Designing a minibinder against Syntaxin-72

The target was Syntaxin-72 from the PACMAD clade of grasses, or possibly one domain of it. Syntaxins are proteins that take part in membrane fusion.

Target sequence: MTVIDILTRVDAICQKYDKYDVDKLNGANVAGDDPFARLYASVDADINQCVDKAETAKQEKNRAAVVALNAEIRRTKAKLLEEDLPKLQRLAVKKVAALVPALPPLSYR

Starting binder, 65 residues: GANIMIIIDEEGDTWYIFVAMIFNMPDGRPLPFARRIEADSLSEGLKELNRFFDEAEEIVERYLQ

Computed backbone of the complex, before any changes:
């Protein structure tokens, strides 16, 4: 199993469920109302900023500036792994637990 | 729509994969999934991630019933 196989699957999933979006939100997610979606967006933004910092650090000649950029990346990574990702998992479990008892059994459709 | 985020990290001899997903349902509800995967190799971690995608889609399809 390779990263390319996973990316192919991700694209397929996104395409499949795009066609089921009957109410298609006008590019604005109503995200301010959902704690999971808000944290997800915040995490996504932090990851993109870390990618940008890593690219900047590759081109930077000033040693002190490189050290500072890498320190910022390490701090953000630690926050994501220790706080944000566990919180996303807790929010997801709580939401699905509230919904699953009402769902029909899959094997008896 | 669906939104999917994957973070892959190696610490020592262990691979960590963090995945978070949002499936937007026709009734307007976001259906979220998130998991932390630990594996001895990247290939095994990615196999487990693929199984998690199967599990998530199974729940989503039940919701769409």
């Amino acid at each position: 199993m390779t990263v390319i196989d996973i990316l192919t699957r991700v694209d397929a999933i996104c395409q499949k469920y795009d066609k089921y979006d009957v109410d298609k939100l006008n590019g604005a997610n109503v995200a301010g109302d959902d704690p999971f979606a808000r944290l997800y967006a915040s995490v996504d933004a932090d990851i993109n900023q870390c990618v940008d910092k890593a690219e900047t650090a590759k081109q930077e000649k000033n040693r002190a500036a490189v050290v500072a950029l890498n320190a910022e990346i390490r701090r953000t990574k630690a926050k994501l792994l220790e706080e944000d990702l566990p919180k996303l998992q807790r929010l997801a479990v709580k939401k699905v637990a509230a919904l699953v008892p009402a769902l029909p059994p899959l094997s008896y459709r | 729509g669906a939104n999917i985020m994957i973070i892959i990290d190696e610490e020592g001899d262990t691979w960590y994969i963090f995945v978070a997903m949002i499936f937007n349902m026709p009734d307007g509800r976001p259906l979220p999934f998130a998991r932390r995967i630990e594996a001895d190799s990247l290939s095994e971690g990615l196999k487990e991630l693929n199984r998690f995608f199967d599990e998530a889609e199974e729940i989503v399809e039940r919701y769409l019933q």

The site was largely helical. The binder's helix lay along the target's N-terminal stretch, including Ile6, Arg9, Ile13 and Tyr17, while its three strands covered the target's Phe36, Tyr40, Leu81, Leu85 and Leu88. All structures and outcomes here were computed predictions, and real binding may differ. Each mutant was made from the best design so far and compared with it.

The first mutant had tyrosine in place of Phe18, threonine in place of Ala34 and glutamate in place of Leu46. The result was a large predicted loss. In the starting design, Phe18 had touched the target's Leu81 and Leu85, Ala34 its Phe36, Leu88 and Gln89, and Leu46 its Met1, Thr2, Val3 and Ile6. The mutant could not be placed reliably on the target. Polar groups probably suited these mostly nonpolar patches poorly, though no single substitution could be blamed.

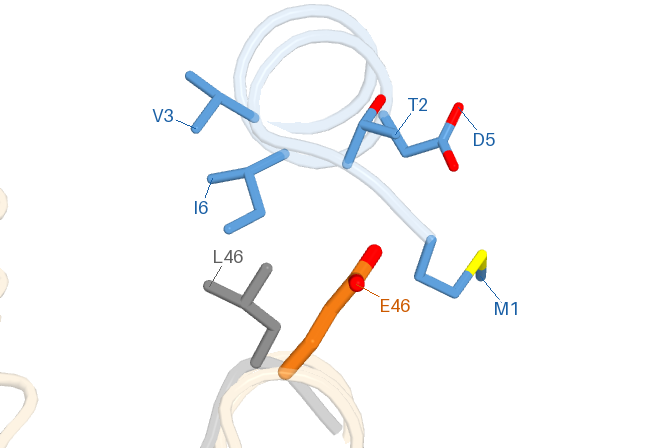
Glutamate in place of Leu46 near the target's Met1, Val3 and Ile6, with the old side chain gray, the new one orange and target residues blue. The close-ups each come from a single predicted structure, whose polar contacts are dashed; the text goes by what most predictions agree on, which may be fewer bonds.

With isoleucine in place of Phe18, on the second strand, predicted affinity was higher. Isoleucine kept the contacts with the target's Leu81 and Leu85 and added Leu80, suggesting that a branched aliphatic side chain fitted this leucine cluster better than a flat ring. The binder's Arg36 also took over from Ile7 against the target's Leu85. This mutant became the best design so far.

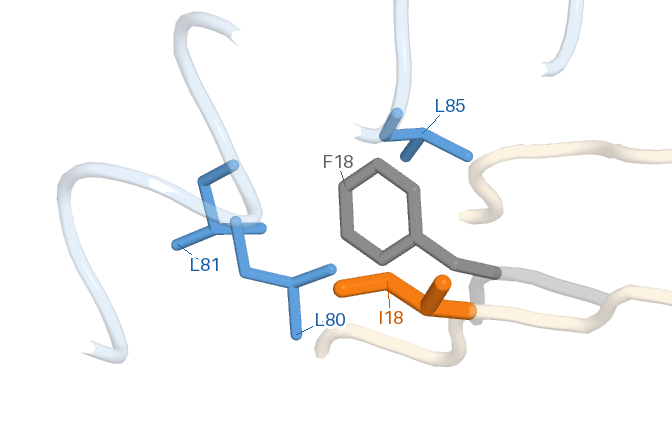
Isoleucine in place of Phe18, with the target's Leu80, Leu81 and Leu85.

Valine in place of Ile59, in the binder's helix, left predicted affinity about the same. Isoleucine had only grazed the target's Val96 and Val100, whereas valine rested against its Leu103 and Leu106. The new nonpolar contacts brought no evident benefit, and Ile59 stayed.

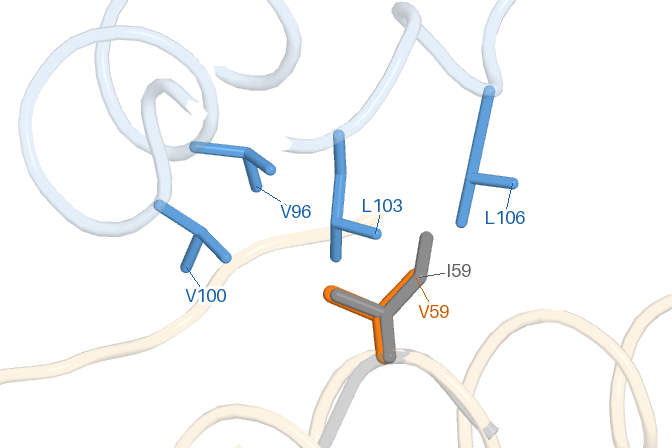
Valine in place of Ile59, with the target's Val96, Val100, Leu103 and Leu106.

Isoleucine in place of Ala20, on the second strand, made no clear difference to predicted affinity. Alanine had touched only the target's Tyr40, and isoleucine also reached Phe36 and Leu88. However, the backbone of the binder's Ile4 and Met5 lost its hydrogen bonds to that tyrosine, which may have offset the extra packing. The substitution was not kept at this stage.

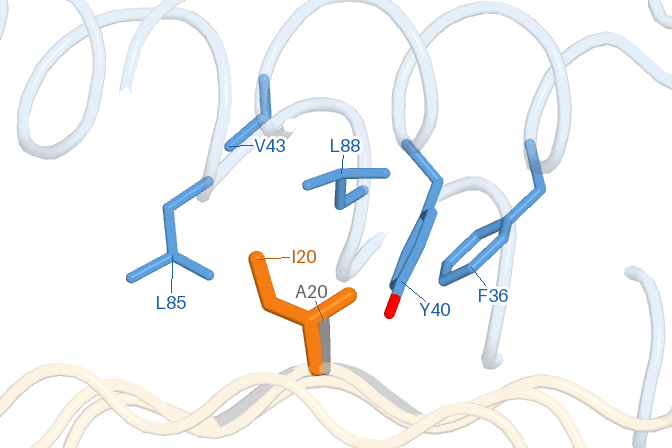
Isoleucine in place of Ala20, with the target's Phe36, Tyr40 and Leu88.

The next mutant combined leucine in place of Ile4, alanine in place of Val60 and histidine in place of Tyr63. Its predicted affinity was much lower. Leu4, on the first strand, still met the target's Val10 but no longer Ile13. In the helix, Ala60 stayed against the target's Tyr17, while His63 largely gave up the tyrosine's contact with its Leu99. Hydrogen bonds from the binder's Gly1 and Ser43 also disappeared, so the cost may have been spread over several places.

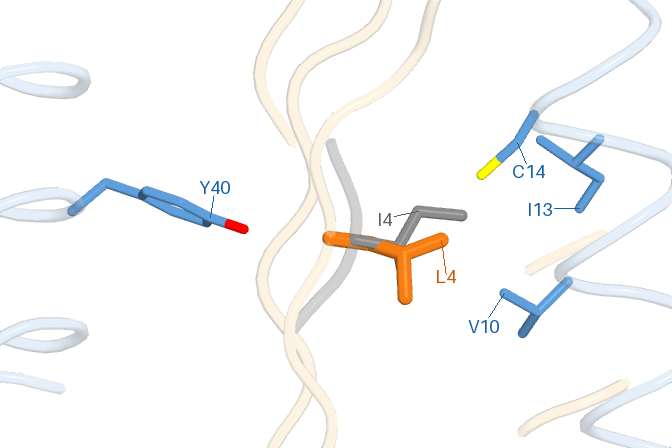
Leucine in place of Ile4, with the target's Val10, Ile13 and Tyr40.

Valine in place of Leu31, on the third strand, gave a predicted loss. Leucine had rested on the target's Leu99, which the shorter valine scarcely reached, and the binder's nearby Phe33 lost contact with the target's Val96. The position seemed to need reach as well as hydrophobicity, and Leu31 stayed.

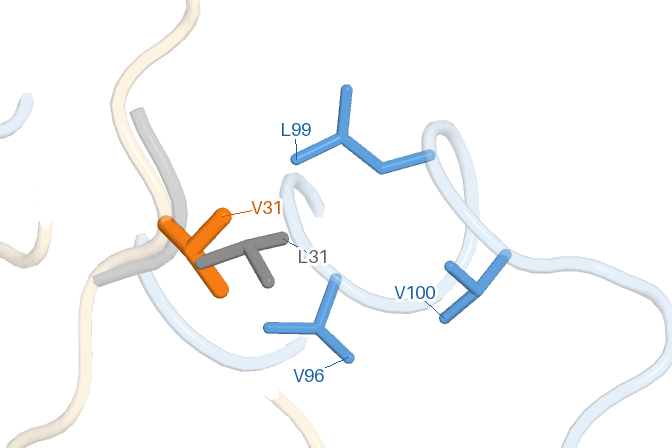
Valine in place of Leu31, with the target's Val96, Leu99 and Val100.

Histidine in place of Gly1, leucine in place of Pro26 and leucine in place of Glu61 together produced a large predicted loss. In the binder's loops, His1 added a hydrogen bond to the target's Asp21, and Leu26 touched its Val22 as well as Tyr20. In the helix, however, Leu61 could not replace glutamate's salt bridge to the target's Lys16 or its hydrogen bond to Tyr17. Losing these was a plausible cause, but it was not tested separately.

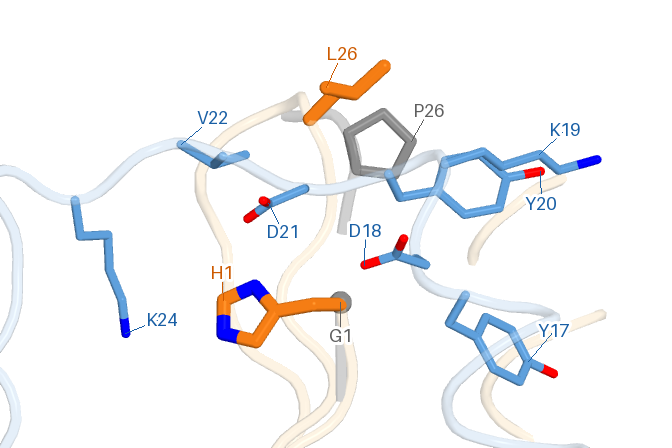
Histidine in place of Gly1 and leucine in place of Pro26, with the target's Tyr17, Tyr20, Asp21 and Val22.

Another mutant carried glutamine in place of Met21, tyrosine in place of Phe33 and valine in place of Phe53. Predicted affinity fell steeply, and no dependable bound arrangement emerged. Met21 had hardly met the target, and Phe33 had touched its Val96. Phe53 had spanned the target's Ile6, Arg9, Val10 and Ile13, so shrinking it may have left a hollow, although the other two substitutions could also have disturbed binding or folding.

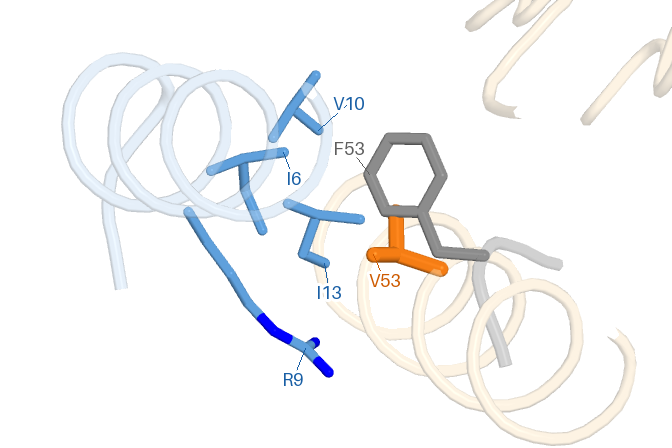
Valine in place of Phe53, with the target's Ile6, Arg9, Val10 and Ile13.

With phenylalanine in place of Glu57, in the helix, predicted affinity was lower. Glutamate had formed salt bridges with the target's Arg9 and Lys16 and a hydrogen bond with Tyr17. The ring lay against the target's Arg9 and Ile13 but could make none of those polar bonds. Packing apparently could not make up for them, and Glu57 was retained.

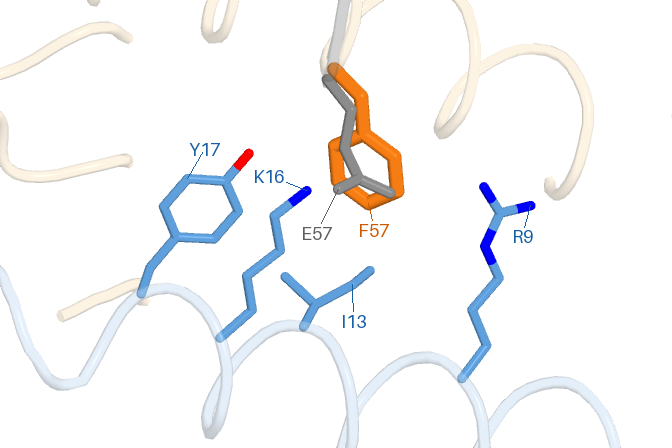
Phenylalanine in place of Glu57, with the target's Arg9, Ile13, Lys16 and Tyr17.

Arginine in place of Pro30, on the third strand, brought a predicted gain. Proline had leaned on the target's Lys95, while arginine made a backbone hydrogen bond to that lysine and reached the target's Ala31. The binder's Ile59 and Tyr63 also picked up contacts with the target's Leu103 and Val100, respectively. A longer, more flexible residue may have let this region settle more closely, and the mutant became the best design so far.

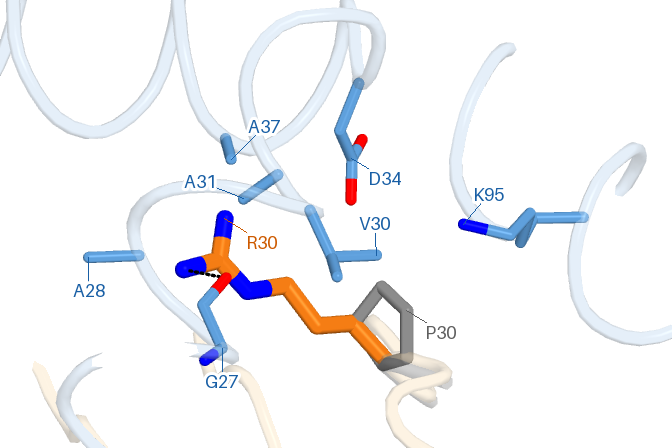
Arginine in place of Pro30, with the target's Ala31, Asp34 and Lys95.

Tryptophan in place of Asp9, isoleucine in place of Ala20 and leucine in place of Arg62 jointly raised predicted affinity. On the first strand, Trp9 traded a salt bridge with the target's Lys77 for packing against that lysine and Leu81. Ile20 again reached the target's Phe36, Tyr40 and Leu88, while Leu62 only brushed its Leu103, which arginine had rested on. Wider nonpolar coverage may have helped, but Ile20 alone had been neutral earlier and the credit could not be assigned. All three were carried into the new best design so far.

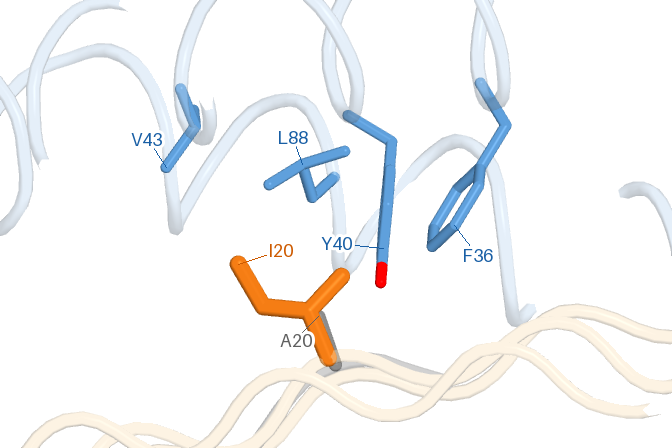
Isoleucine in place of Ala20, with the target's Phe36, Tyr40, Val43 and Leu88.

Aspartate in place of Ile7, methionine in place of Arg36 and valine in place of Ser43 came next, and the predicted loss was large. Asp7 abandoned isoleucine's contact with the target's Ile47. Met36 kept the target's Leu81 but lost Leu85, and Val43 had no hydroxyl to hydrogen bond with the backbone of the target's Met1. Each substitution removed an interaction, so any of them could have contributed.

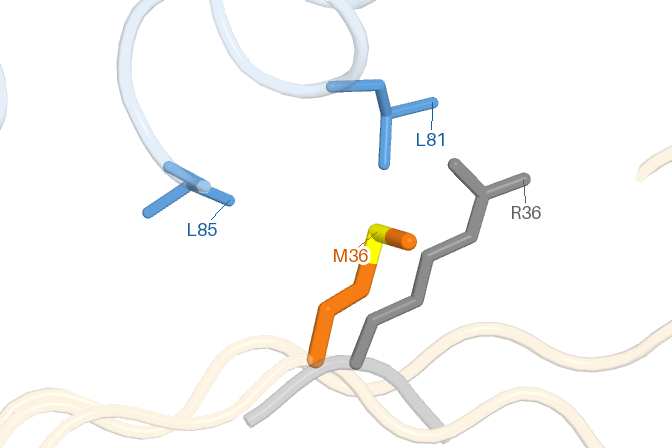
Methionine in place of Arg36, with the target's Leu81 and Leu85.

Tyrosine in place of Trp9 had little effect on predicted affinity. The smaller ring still lay against the target's Lys77, but both it and the binder's Arg36 lost touch with the target's Leu81. Those contacts therefore seemed dispensable, and either aromatic residue served. Trp9 stayed.

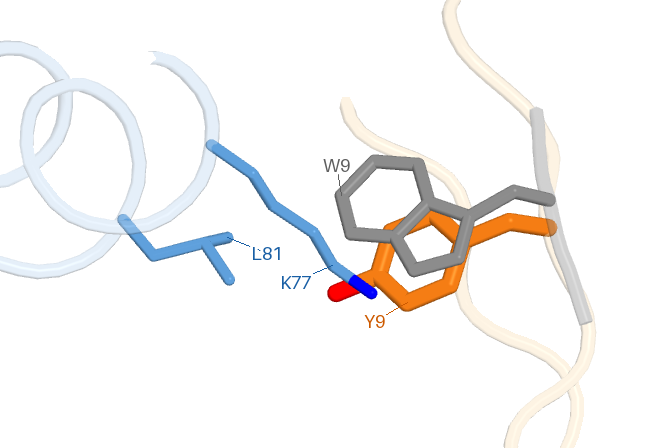
Tyrosine in place of Trp9, with the target's Lys77 and Leu81.

With valine in place of Ile7, glutamine in place of Glu61 and valine in place of Leu64, predicted affinity was essentially unchanged. Val7 preserved the contact with the target's Ile47. Gln61 lost the salt bridge to the target's Lys16 but kept the hydrogen bond to Tyr17, and Val64 let go of its Tyr20. The charge at binder position 61 thus seemed expendable, although new contacts from the binder's Gly1 and Tyr16 may have compensated. None of the three was kept.

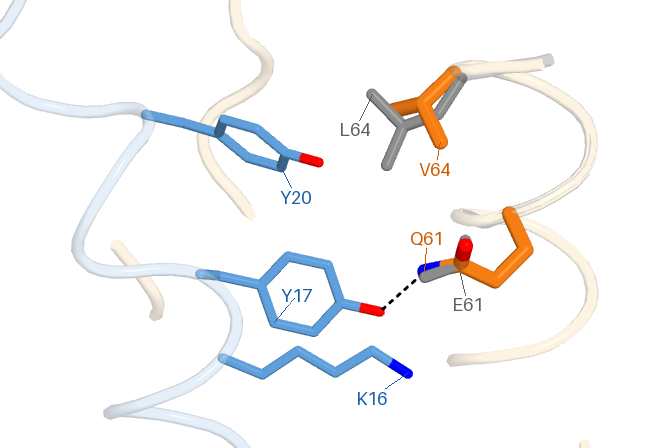
Glutamine in place of Glu61 and valine in place of Leu64, with the target's Lys16, Tyr17 and Tyr20.

Arginine in place of Gly1 gave neither a predicted gain nor a loss. Both residues bonded to the target's Tyr17 backbone to backbone, an interaction that requires no particular side chain. Arginine added no contact, and glycine stayed.

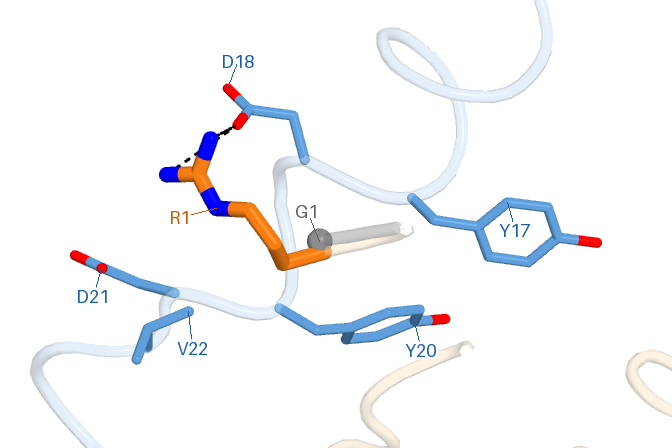
Arginine in place of Gly1, with the target's Tyr17, Asp18 and Asp21.

Glutamate in place of Ile20 lowered predicted affinity sharply. Isoleucine had nestled among the target's Phe36, Tyr40 and Leu88, whereas the mutant had no trustworthy placement at all. Since both alanine and isoleucine had been accepted here, the likely problem was the cost of burying a charge in a hydrophobic pocket. Ile20 was retained.

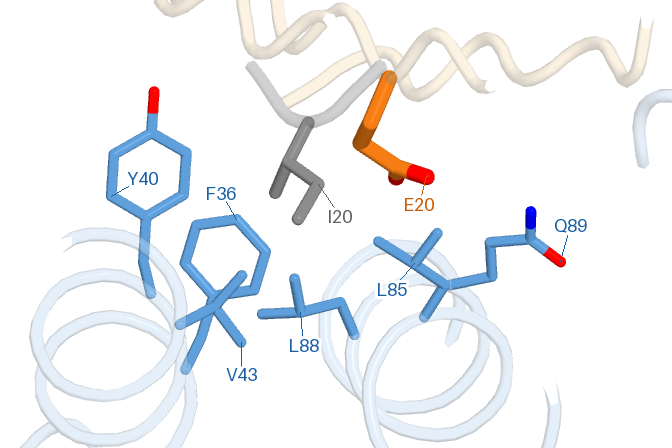
Glutamate in place of Ile20, with the target's Phe36, Tyr40 and Leu88.

Aspartate in place of Trp9, alanine in place of Ile20 and proline in place of Arg30 restored three starting residues and gave a predicted loss. Asp9 regained its salt bridge to the target's Lys77 but lost Leu81, and Ala20 touched only the target's Tyr40. In the best design so far, Arg30 had formed a salt bridge with the target's Asp34 and a hydrogen bond to the backbone of Val30, and proline made neither. The result agreed with the earlier gains without separating their causes.

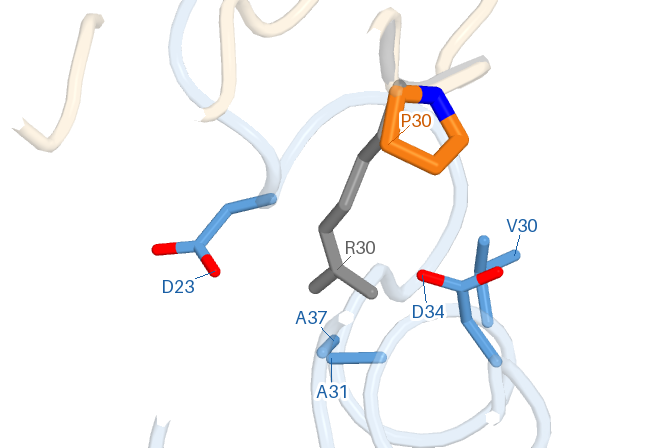
Proline in place of Arg30, with the target's Val30, Ala31 and Asp34.

Predicted affinity was lower with methionine in place of Leu49, in the helix. Both side chains touched the target's Ile6, so the local contacts did not explain the result, although the binder's Ile59 did lose contact with the target's Leu103. Leu49 stayed.

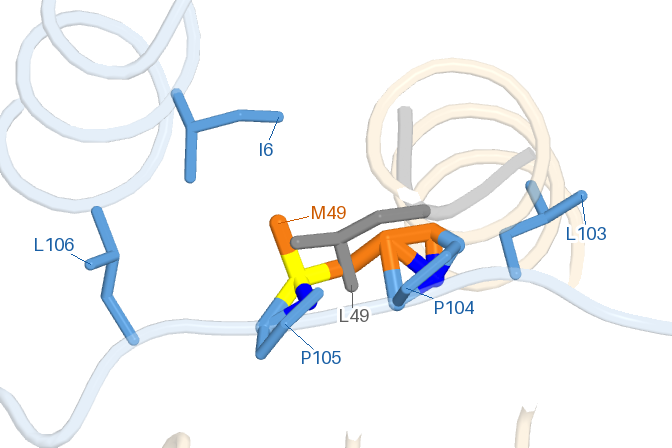
Methionine in place of Leu49, with the target's Ile6, Leu103 and Leu106.

Glutamate in place of Met5, valine in place of Leu46 and leucine in place of Val60 resulted in a predicted loss. Methionine had lain across the target's Tyr40, Val43 and Asp44, whereas Glu5 hydrogen bonded to Tyr40 but lost Val43 and brought its negative charge close to Asp44. Val46 kept the target's Met1 and Ile6 but missed Thr2 and Val3, and Leu60 remained on its Tyr17. Charge repulsion and reduced packing were both plausible causes, and the mutant was set aside.

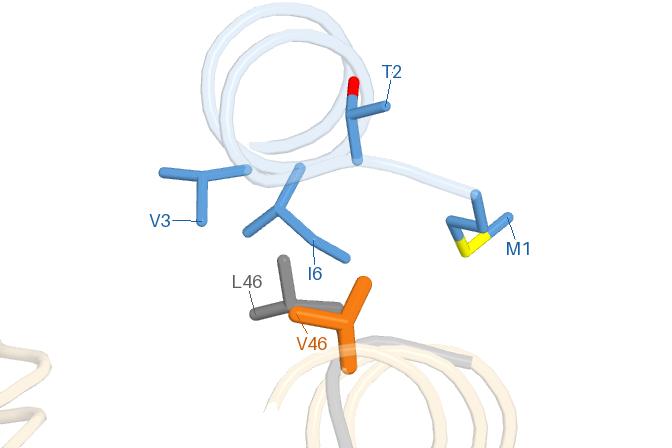
Valine in place of Leu46, with the target's Met1, Thr2, Val3 and Ile6.

The best design overall had tryptophan in place of Asp9, isoleucine in place of Phe18, isoleucine in place of Ala20, arginine in place of Pro30 and leucine in place of Arg62. Its predicted affinity was far higher than that of the starting design, and its interface was modelled with confidence.

Final binder: GANIMIIIWEEGDTWYIIVIMIFNMPDGRRLPFARRIEADSLSEGLKELNRFFDEAEEIVELYLQ

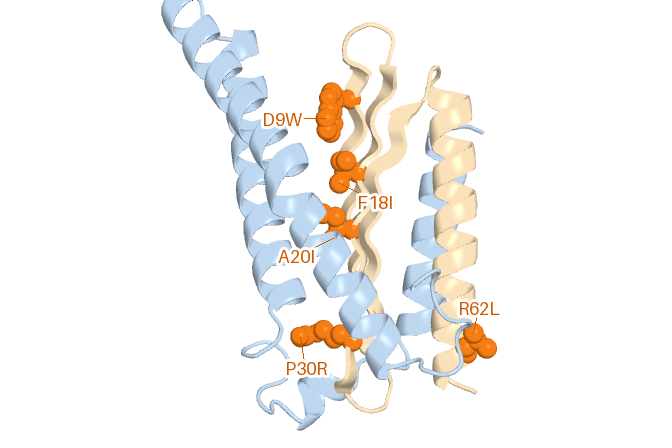
The final complex, with the target pale blue, the binder pale orange and the side chains that differ from the start as orange spheres.

For this target, the predictions favored nonpolar side chains across the middle of the binder's strands: isoleucine at position 18 against the target's leucine cluster, a nonpolar residue at 20 beside its Phe36 and Tyr40, and leucine at 31 to reach its Leu99. Toward the edges, they favored arginine at binder position 30 near the target's Asp34 and accepted tryptophan or tyrosine at 9 beside its Lys77. In the binder's helix, they favored leucine at 49 against the target's Ile6 and glutamate at 57 facing its Arg9, Lys16 and Tyr17. Evidence from combined substitutions, which was less certain, also supported keeping the binder's Met5, Leu46 and Phe53, a nonpolar residue at 7 and a hydrogen-bonding one at 61.

The predictions argued most strongly against a charge at binder position 20. They also disfavored shortening the side chain at 31, trading the polar bonds at 57 for a ring and, more tentatively, placing an acid beside the target's Asp44. Extra contacts alone did not reliably raise predicted affinity.